Client: The target is a GP-PDE domain-containing protein: MPLFLDLKQQPAGPVVGAVADVLRRTGAVARTTIYSTDAEITDRALQQGDLIVAESRDLTRQRLLNLALAHRCEPPPRPGTWAGFELHRELTVTEQFTLGVGASEVVADLWDPESVQCFTSAPGSRVLGFAVNTEDDYRLATKIGLDAVLVDSPRAARQWR

The starting minibinder is: RKIQIILLVNISKFLDMVKDFDEDTTLDVIELVIIEALAAIDDDEDDDDTEEEIEEKVKEFIKKKKKSS

Here is the predicted structure of the unmutated complex.
């Protein structure tokens, strides 16, 4: 079971340094991923040199959308990282016109064999499905080749195996 | 090959619990949380309540620190 540590901030330097020191002392660096929505924390964790740091949600969403809409694996995935997104995600798509802005509500199923292949084409890059809380979604995650899932009940998910 | 289930632990939650303590206590809580999370992974126990169980241990640690004041 991979460990993810969600760090949000403050103060970023000492906290990231302390986390890194504990992971090194316990021999857990290789099985632990730093996750943050705060770019300062992500940058500090990368500066440690030996930490696994999850890709930002914005970059992951951009690549997933470029795959879905243009079939381009762009921007290219980084090696040795994790990227996570939901199997089913409601999005608002906006489009600017000469006369104004239009919006459409959609449900996007962005993890599929194509997107998994794109992300995992970088060596050691792995993919994670968020909010996998039904047996059908768990089986879909397995079928399309996700490496891991985040679930509300690990006990329930083990029964779906 | 079976899909893995991840354990996600919100470190910032526990840092908020000790925000009024000194730096050494903050470092001790970081260590406690990570060690307990790793132990939960290795024990193959029911992990639906892992973060809540860690929170109880952090509360006990804080209680012991307050006795020295």
């Amino acid at each position: 079971m991979p460990l993810f540590l969600d760090l949000k901030q403050q103060p970023a330097g000492p906290v990231v340094g302390a986390v890194a020191d504990v992971l090194r002392r316990t021999g857990a660096v290789a099985r632990t991923t730093i996750y943050s929505t705060d770019a300062e924390i992500t940058d500090r964790a990368l500066q440690q040199g030996d930490l696994i740091v999850a890709e930002s949600r914005d970059l992951t969403r951009q690549r997933l959308l470029n795959l879905a809409l243009a079939h381009r694996c762009e921007p290219p995935p980084r090696p040795g990282t994790w990227a996570g997104f939901e199997l089913h995600r409601e999005l608002t798509v906006t489009e600017q016109f000469t006369l104004g802005v239009g919006a459409s509500e959609v449900v996007a199923d962005l993890w599929d064999p194509e997107s998994v292949q794109c992300f995992t084409s970088a060596p050691g890059s792995r993919v994670l499905g968020f909010a996998v809380n039904t047996e059908d979604d768990y089986r879909l995650a397995t079928k399309i080749g996700l490496d891991a899932v985040l679930v509300d009940s690990p006990r329930a998910a083990r029964q779906w195996r | 090959r079976k899909i893995q289930i991840i354990l996600l632990v919100n470190i910032s939650k526990f840092l908020d619990m000790v925000k009024d303590f000194d730096e050494d206590t903050t470092l001790d809580v970081i260590e406690l949380v990570i060690i307990e999370a790793l132990a939960a992974i290795d024990d193959d126990e029911d992990d639906d309540d892992t973060e809540e169980e860690i929170e109880e241990k952090v509360k006990e640690f804080i209680k012991k620190k307050k006795k020295s004041s």

Consultant: All structures and binding effects here are predicted, not measured.

Client: The first candidate changes Ile6 to Val and Leu8 to Trp. Both original residues touch target Phe4 and Leu150. Would it lose grip?

Consultant: No, its predicted grip tightens, making it the template for further mutations. Val6 keeps its contacts, while Trp8 adds target Tyr35, Phe130 and a hydrogen bond to Asp6. The broad ring probably fills this aromatic patch better.

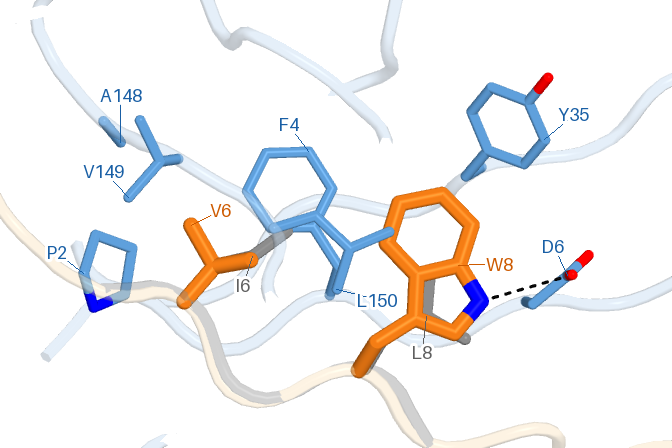
Ile6 to Val and Leu8 to Trp (old gray, new orange), with target Phe4, Asp6, Tyr35 and Leu150 (blue). Dashes in these pictures mark polar contacts in a single prediction; the discussion ignores those that don't recur across predictions.

Client: Binder Leu38 touches target Leu3, Thr26 and Ala28; binder Asp42 pairs with target Arg31. What should Leu38 to Val with Asp42 to Glu do?

Consultant: Little change in binding is expected, so the template stays. Val38 retains only target Ala28, but Glu42 preserves the salt bridge.

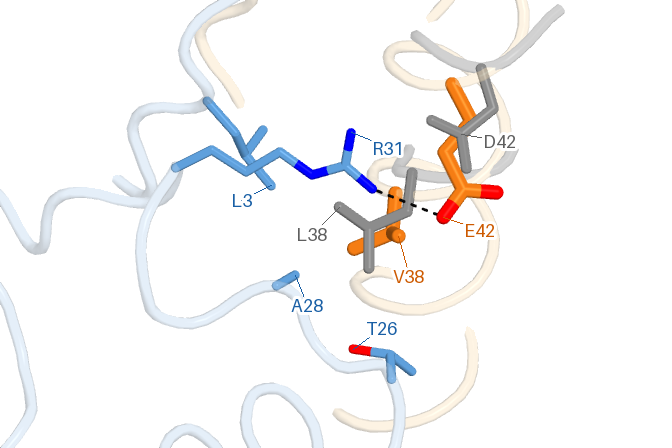
Leu38 to Val and Asp42 to Glu, with target Leu3, Ala28 and Arg31.

Client: Is Ile41 to Val with Asp48 to Glu worse? The originals contact target Met1 and Leu3, and Ser153 and Arg155, respectively.

Consultant: No, predicted binding is comparable. Both similar replacements keep those partners, although Glu48 loses a salt bridge.

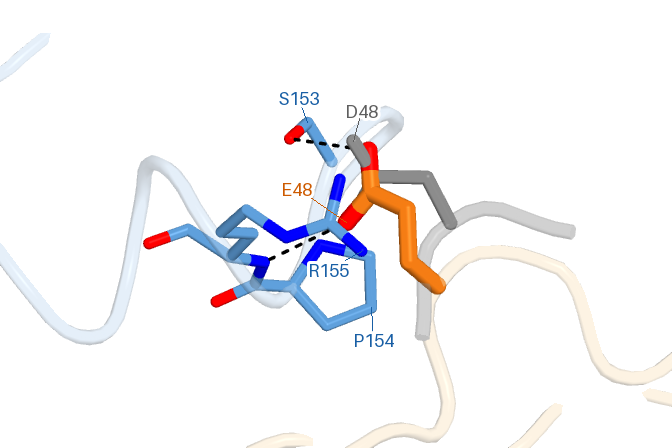
Asp48 to Glu, with target Ser153 and Arg155.

Client: Binder Trp8 covers the aromatic patch, and Val9 touches target Leu5. Does Trp8 to Ile with Val9 to Lys destabilize association?

Consultant: Yes, the modelled association is far less stable. Ile8 loses target Tyr35 and Phe130; Lys9 keeps its backbone bonds but loses target Leu5. Either loss of nonpolar packing could be responsible.

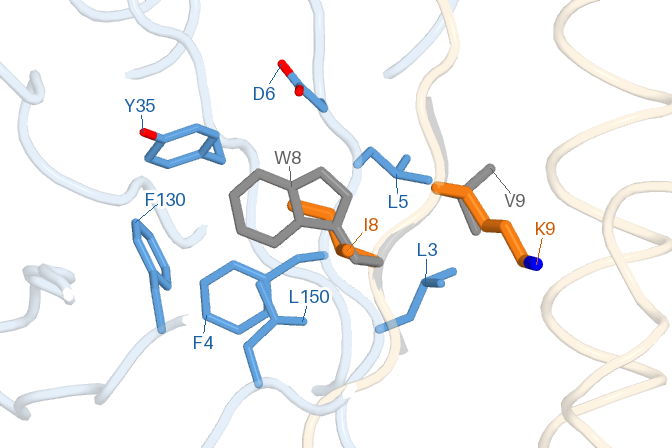
Trp8 to Ile and Val9 to Lys, with target Leu5, Tyr35 and Phe130.

Client: Would Ile30 to Val with Asp47 to Asn loosen the grip? Ile30 meets target Val15, Ala18 and Val19; Asp47 grazes target Pro154.

Consultant: No, the computed grip is much the same. Val30 loses target Val15, perhaps offset by new packing from binder Leu27.

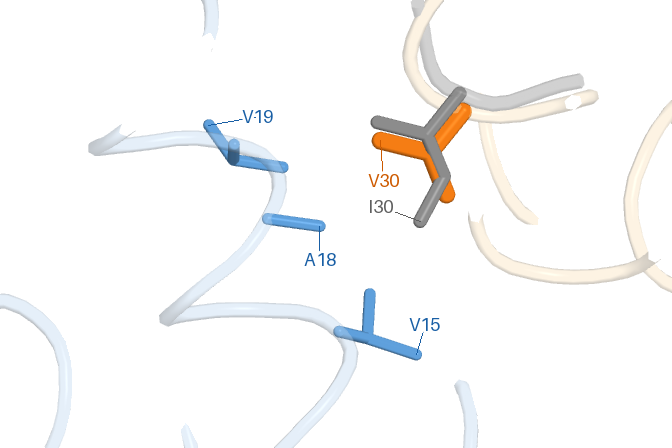
Ile30 to Val, with target Val15, Ala18 and Val19.

Client: What is expected from Ile3 to Tyr with Trp8 to His? Ile3 nestles among target Tyr138, Leu146 and Ala148, and Trp8 against the aromatic patch.

Consultant: Binding should diminish. Tyr3 trades target Ala148 for Thr142. His8 still hydrogen-bonds to target Asp6 but loses Phe4, Tyr35 and Phe130, suggesting that this bond cannot replace ring packing.

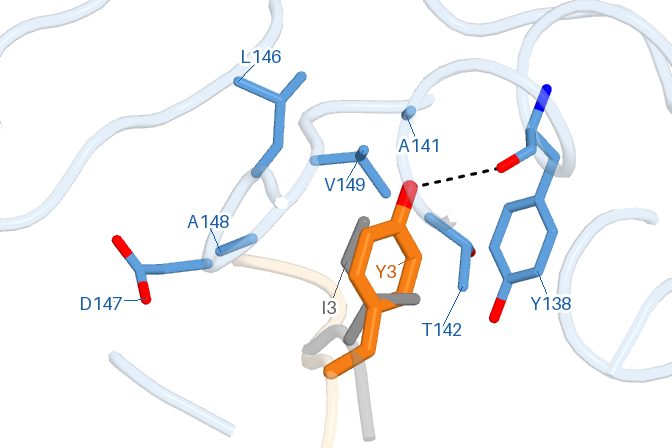
Ile3 to Tyr, with target Tyr138, Thr142 and Ala148.

Client: Is Trp8 to Phe, at that patch, worse when combined with Asp46 to Val? Asp46 pairs with target Arg158.

Consultant: No, they are predicted to match the template. Phe8 keeps the packing partners without the hydrogen bond, again pointing to a large nonpolar ring. Val46 touches target Met1.

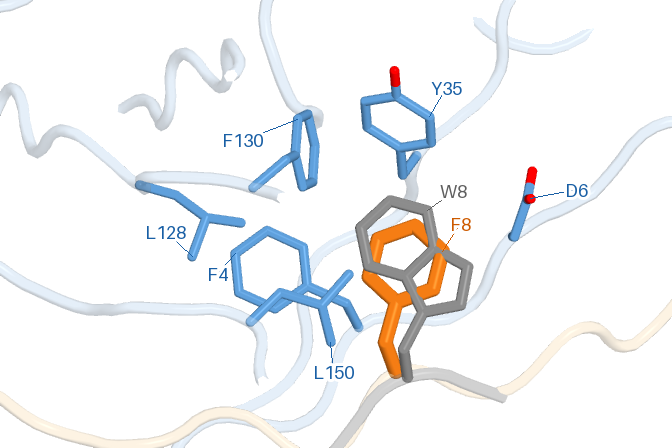
Trp8 to Phe, with target Phe4, Tyr35 and Phe130.

Client: Does Ile11 to Lys with Ile41 to Trp destabilize the complex? Ile11 touches target Leu5 and Leu7; Ile41 touches target Met1 and Leu3.

Consultant: Yes, predicted stability falls sharply. Lys11 loses target Leu5 and a backbone bond to Asp6, while Trp41 trades target Leu3 for Pro154. Charge at one nonpolar site or bulk at the other may disturb the fit.

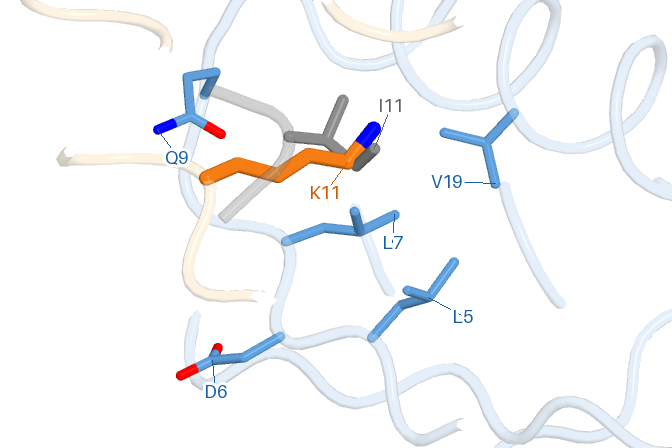
Ile11 to Lys, with target Leu5, Asp6 and Leu7.

Client: Binder Leu15 rests on target Val15, and Glu23 skims target Pro14. Would Leu15 to Pro with Glu23 to Asp lose grip?

Consultant: Yes, the modelled grip loosens. Pro15 meets target Gln9, Asp23 has no steady partner, and binder Ile30 loses target Ala18 and Val19. Proline, lacking a backbone hydrogen-bond donor, may distort the first helix.

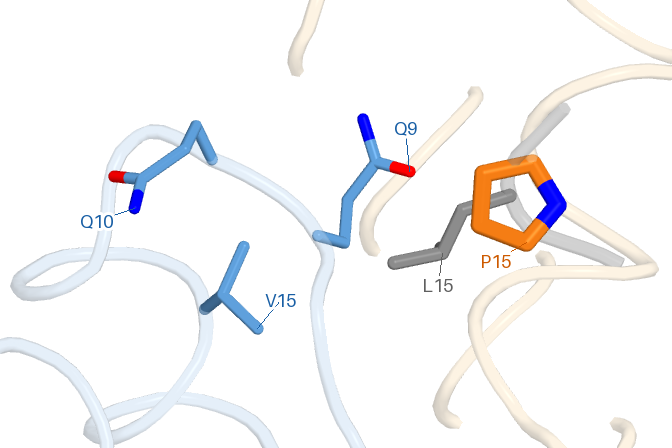
Leu15 to Pro, with target Gln9 and Val15.

Client: What should Gln4 to Val with Ser12 to Tyr do? Gln4 bonds to the target backbone at Asp147 and Val149, and Ser12 at Lys8.

Consultant: Essentially no effect is expected. Val4 keeps both bonds, which use only its backbone. Tyr12 adds packing along target Asp6 to Lys8, perhaps balancing losses nearby.

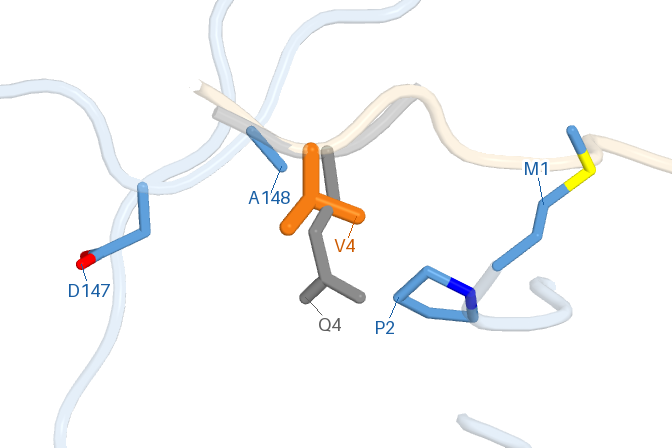
Gln4 to Val, with target Pro2, Asp147 and Ala148.

Client: Is Ile30 to Phe with Ile34 to Leu worse? Ile30 touches target Val15, Ala18 and Val19; Ile34 touches target Leu5, Val19 and Val22.

Consultant: Yes, predicted binding is worse. Phe30 reaches target Leu5 and Val22, while Leu34 gives up target Leu5 and Val19 for Leu23. The ring may crowd its neighbor.

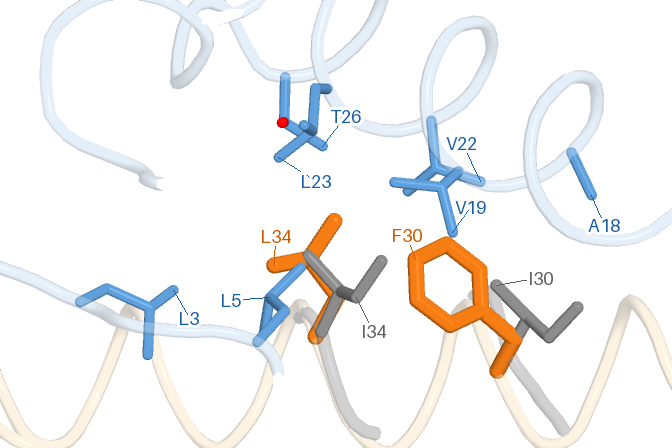
Ile30 to Phe and Ile34 to Leu, with target Leu5, Val19 and Val22.

Client: Does Leu7 to Lys with Leu27 to Met weaken association? Binder Leu7 lies against target Met1 and Leu3; Leu27 brushes target Pro14 and Ala18.

Consultant: No, computed stability is similar. Lys7 keeps the packing and strand pairing, probably helped by its long hydrocarbon stem. Met27 rests on target Pro14.

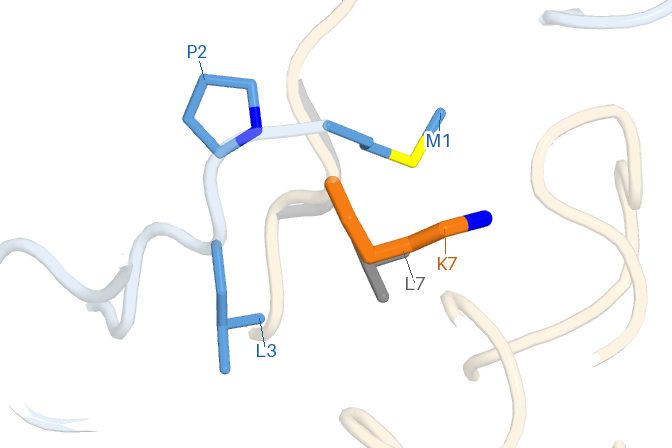
Leu7 to Lys, with target Met1 and Leu3.

Client: Would Leu7 to Val with Val9 to Ile lose grip? These strand residues pair with the target backbone at Pro2, Phe4 and Asp6.

Consultant: No, the predicted grip holds. Both keep their contacts, consistent with beta-branched side chains suiting strands.

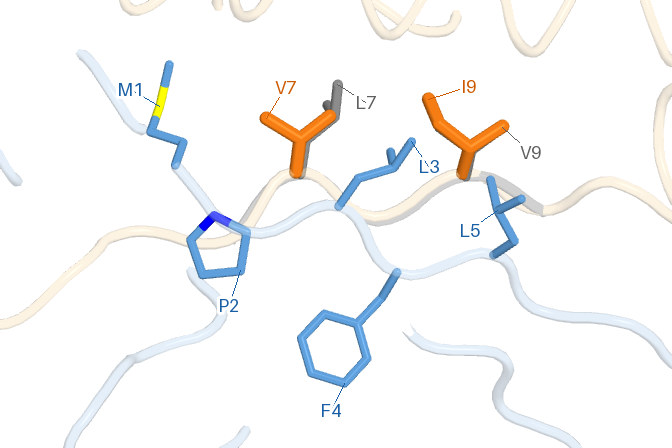
Leu7 to Val and Val9 to Ile, with target Met1 through Leu5.

Client: What is expected from Ile11 to Leu with Glu23 to Asn? Ile11 contacts target Leu5 and Leu7; Glu23 hardly reaches target Pro14.

Consultant: Binding should stay level. Asn23 has no lasting contact. Leu11 loses target Leu5 but, unlike lysine, keeps the bond to Asp6, which may matter more.

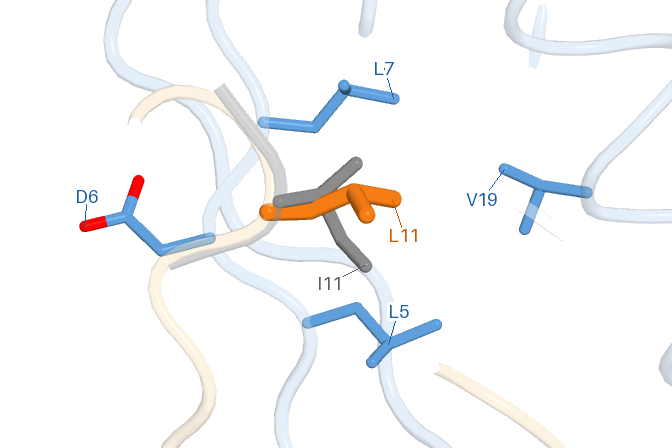
Ile11 to Leu, with target Leu5, Asp6 and Leu7.

Client: Is Leu15 to Thr with Asp46 to Val worse? Leu15 touches target Val15; Asp46 touches target Pro154 and Arg158.

Consultant: No, this candidate is predicted to bind better and becomes the template. Binder Thr15 and Ser12 both hydrogen-bond to target Gln9, although Trp8 loses its hydrogen bond. Val46 meets target Met1 and makes a backbone hydrogen bond with Arg158. Val46 brought no gain alongside Phe8, hinting at threonine's hydroxyl, but neither mutation is tested alone.

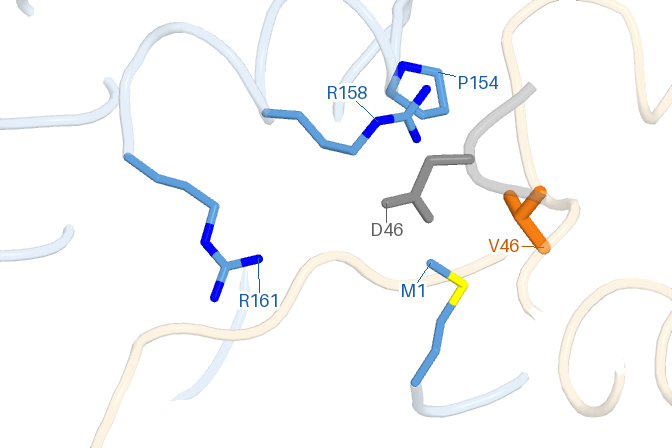
Asp46 to Val, with target Met1, Pro154 and Arg158.

Client: Binder Glu23 now touches target Pro11, and Asp47 pairs with target Arg155 and Arg158. Does Glu23 to Arg with Asp47 to Asn destabilize association?

Consultant: No, modelled stability hardly moves. Arg23 keeps its contact. Asn47 loses both salt bridges, but binder Asp48 gains one to target Arg155, possibly compensating.

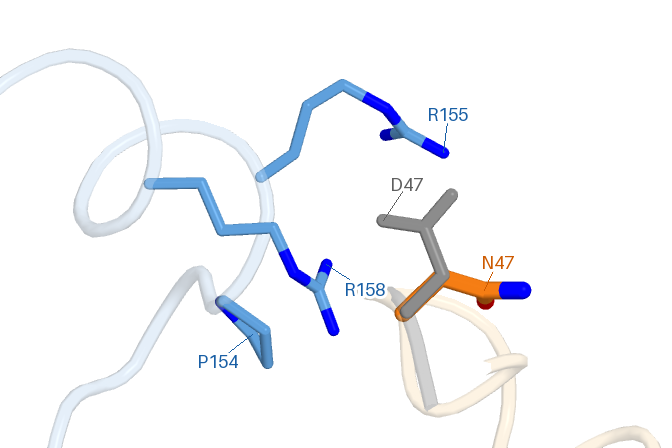
Asp47 to Asn, with target Arg155 and Arg158.

Client: Would Lys2 to Gln with Ile34 to Leu loosen the grip? Lys2 sits near the target's like-charged Arg161; Ile34 contacts target Leu5, Val19 and Val22.

Consultant: No, the expected grip is unchanged, despite removing that charge. Leu34 keeps those partners and adds target Leu23, suggesting Phe30 was the earlier problem.

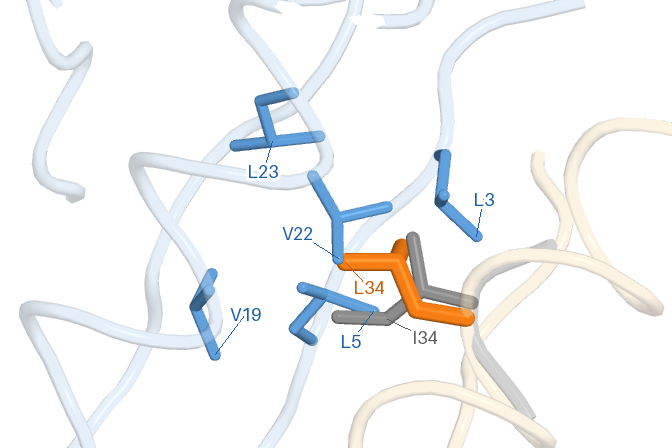
Ile34 to Leu, with target Leu5, Val19, Val22 and Leu23.

Client: What should Ile3 to Val with Val6 to Ala do? Ile3's partners include target Tyr138 and Leu146; Val6's include target Leu128 and Leu150.

Consultant: No real effect is predicted. Val3 loses target Leu146 but gains Thr142, and Ala6 loses both leucines while keeping its backbone bond. The contacts do not explain this tolerance.

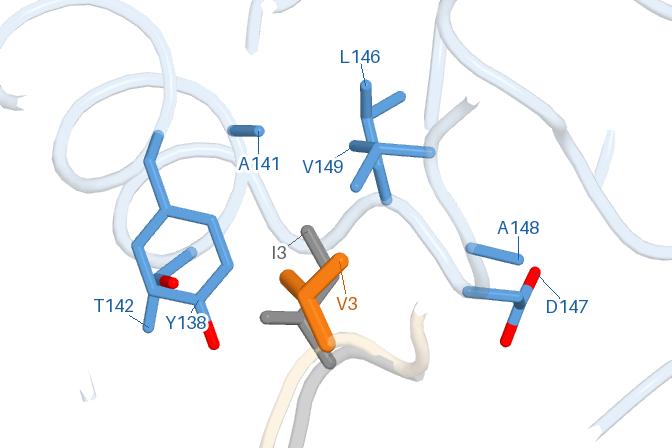
Ile3 to Val, with target Tyr138, Thr142 and Leu146.

Client: Is Glu23 to Leu with Glu31 to Gln worse? Glu23 touches target Pro11; Glu31 pairs with target Arg25.

Consultant: No, computed binding is comparable. Leu23 adds target Pro14. Gln31 hydrogen-bonds to target Ala18, Asp21 and Arg25, plausibly replacing the salt bridge.

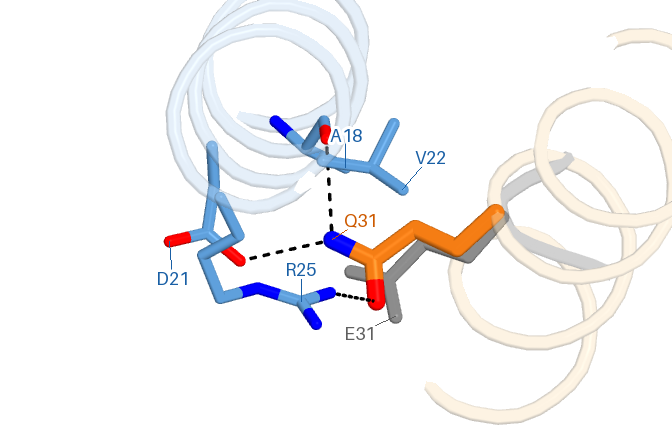
Glu31 to Gln, with target Ala18, Asp21 and Arg25.

Client: Which design is best overall?

Consultant: The predictions favor the one carrying Ile6 to Val, Leu8 to Trp, Leu15 to Thr and Asp46 to Val: RKIQIVLWVNISKFTDMVKDFDEDTTLDVIELVIIEALAAIDDDEVDDDTEEEIEEKVKEFIKKKKKSS

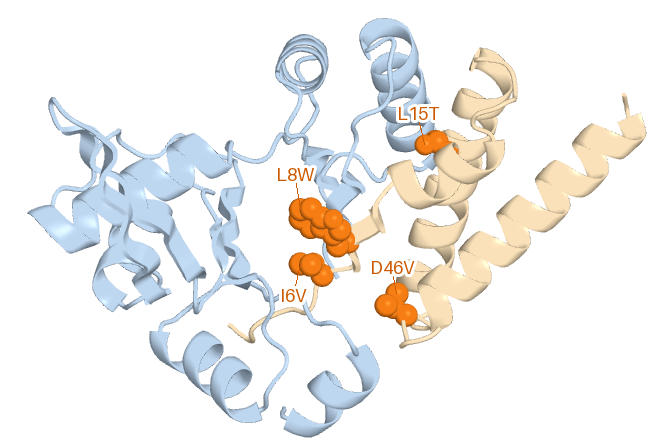
The final complex, target pale blue and binder pale orange, with mutated side chains as orange spheres.

Client: What does this target want from a binder?

Consultant: The predictions favor backbone pairing along binder positions 4 to 11, with Trp or Phe at 8 against target Phe4, Tyr35 and Phe130. They favor aliphatic side chains at binder positions 3, 9, 11, 30, 34 and 41, and Thr15, facing target Gln9, together with Val46. Individual salt bridges appear replaceable. Judging from paired mutations, they disfavor Ile or His at 8, lysine at 9 or 11, proline at 15, and bulky rings at 30, 41 and possibly 3.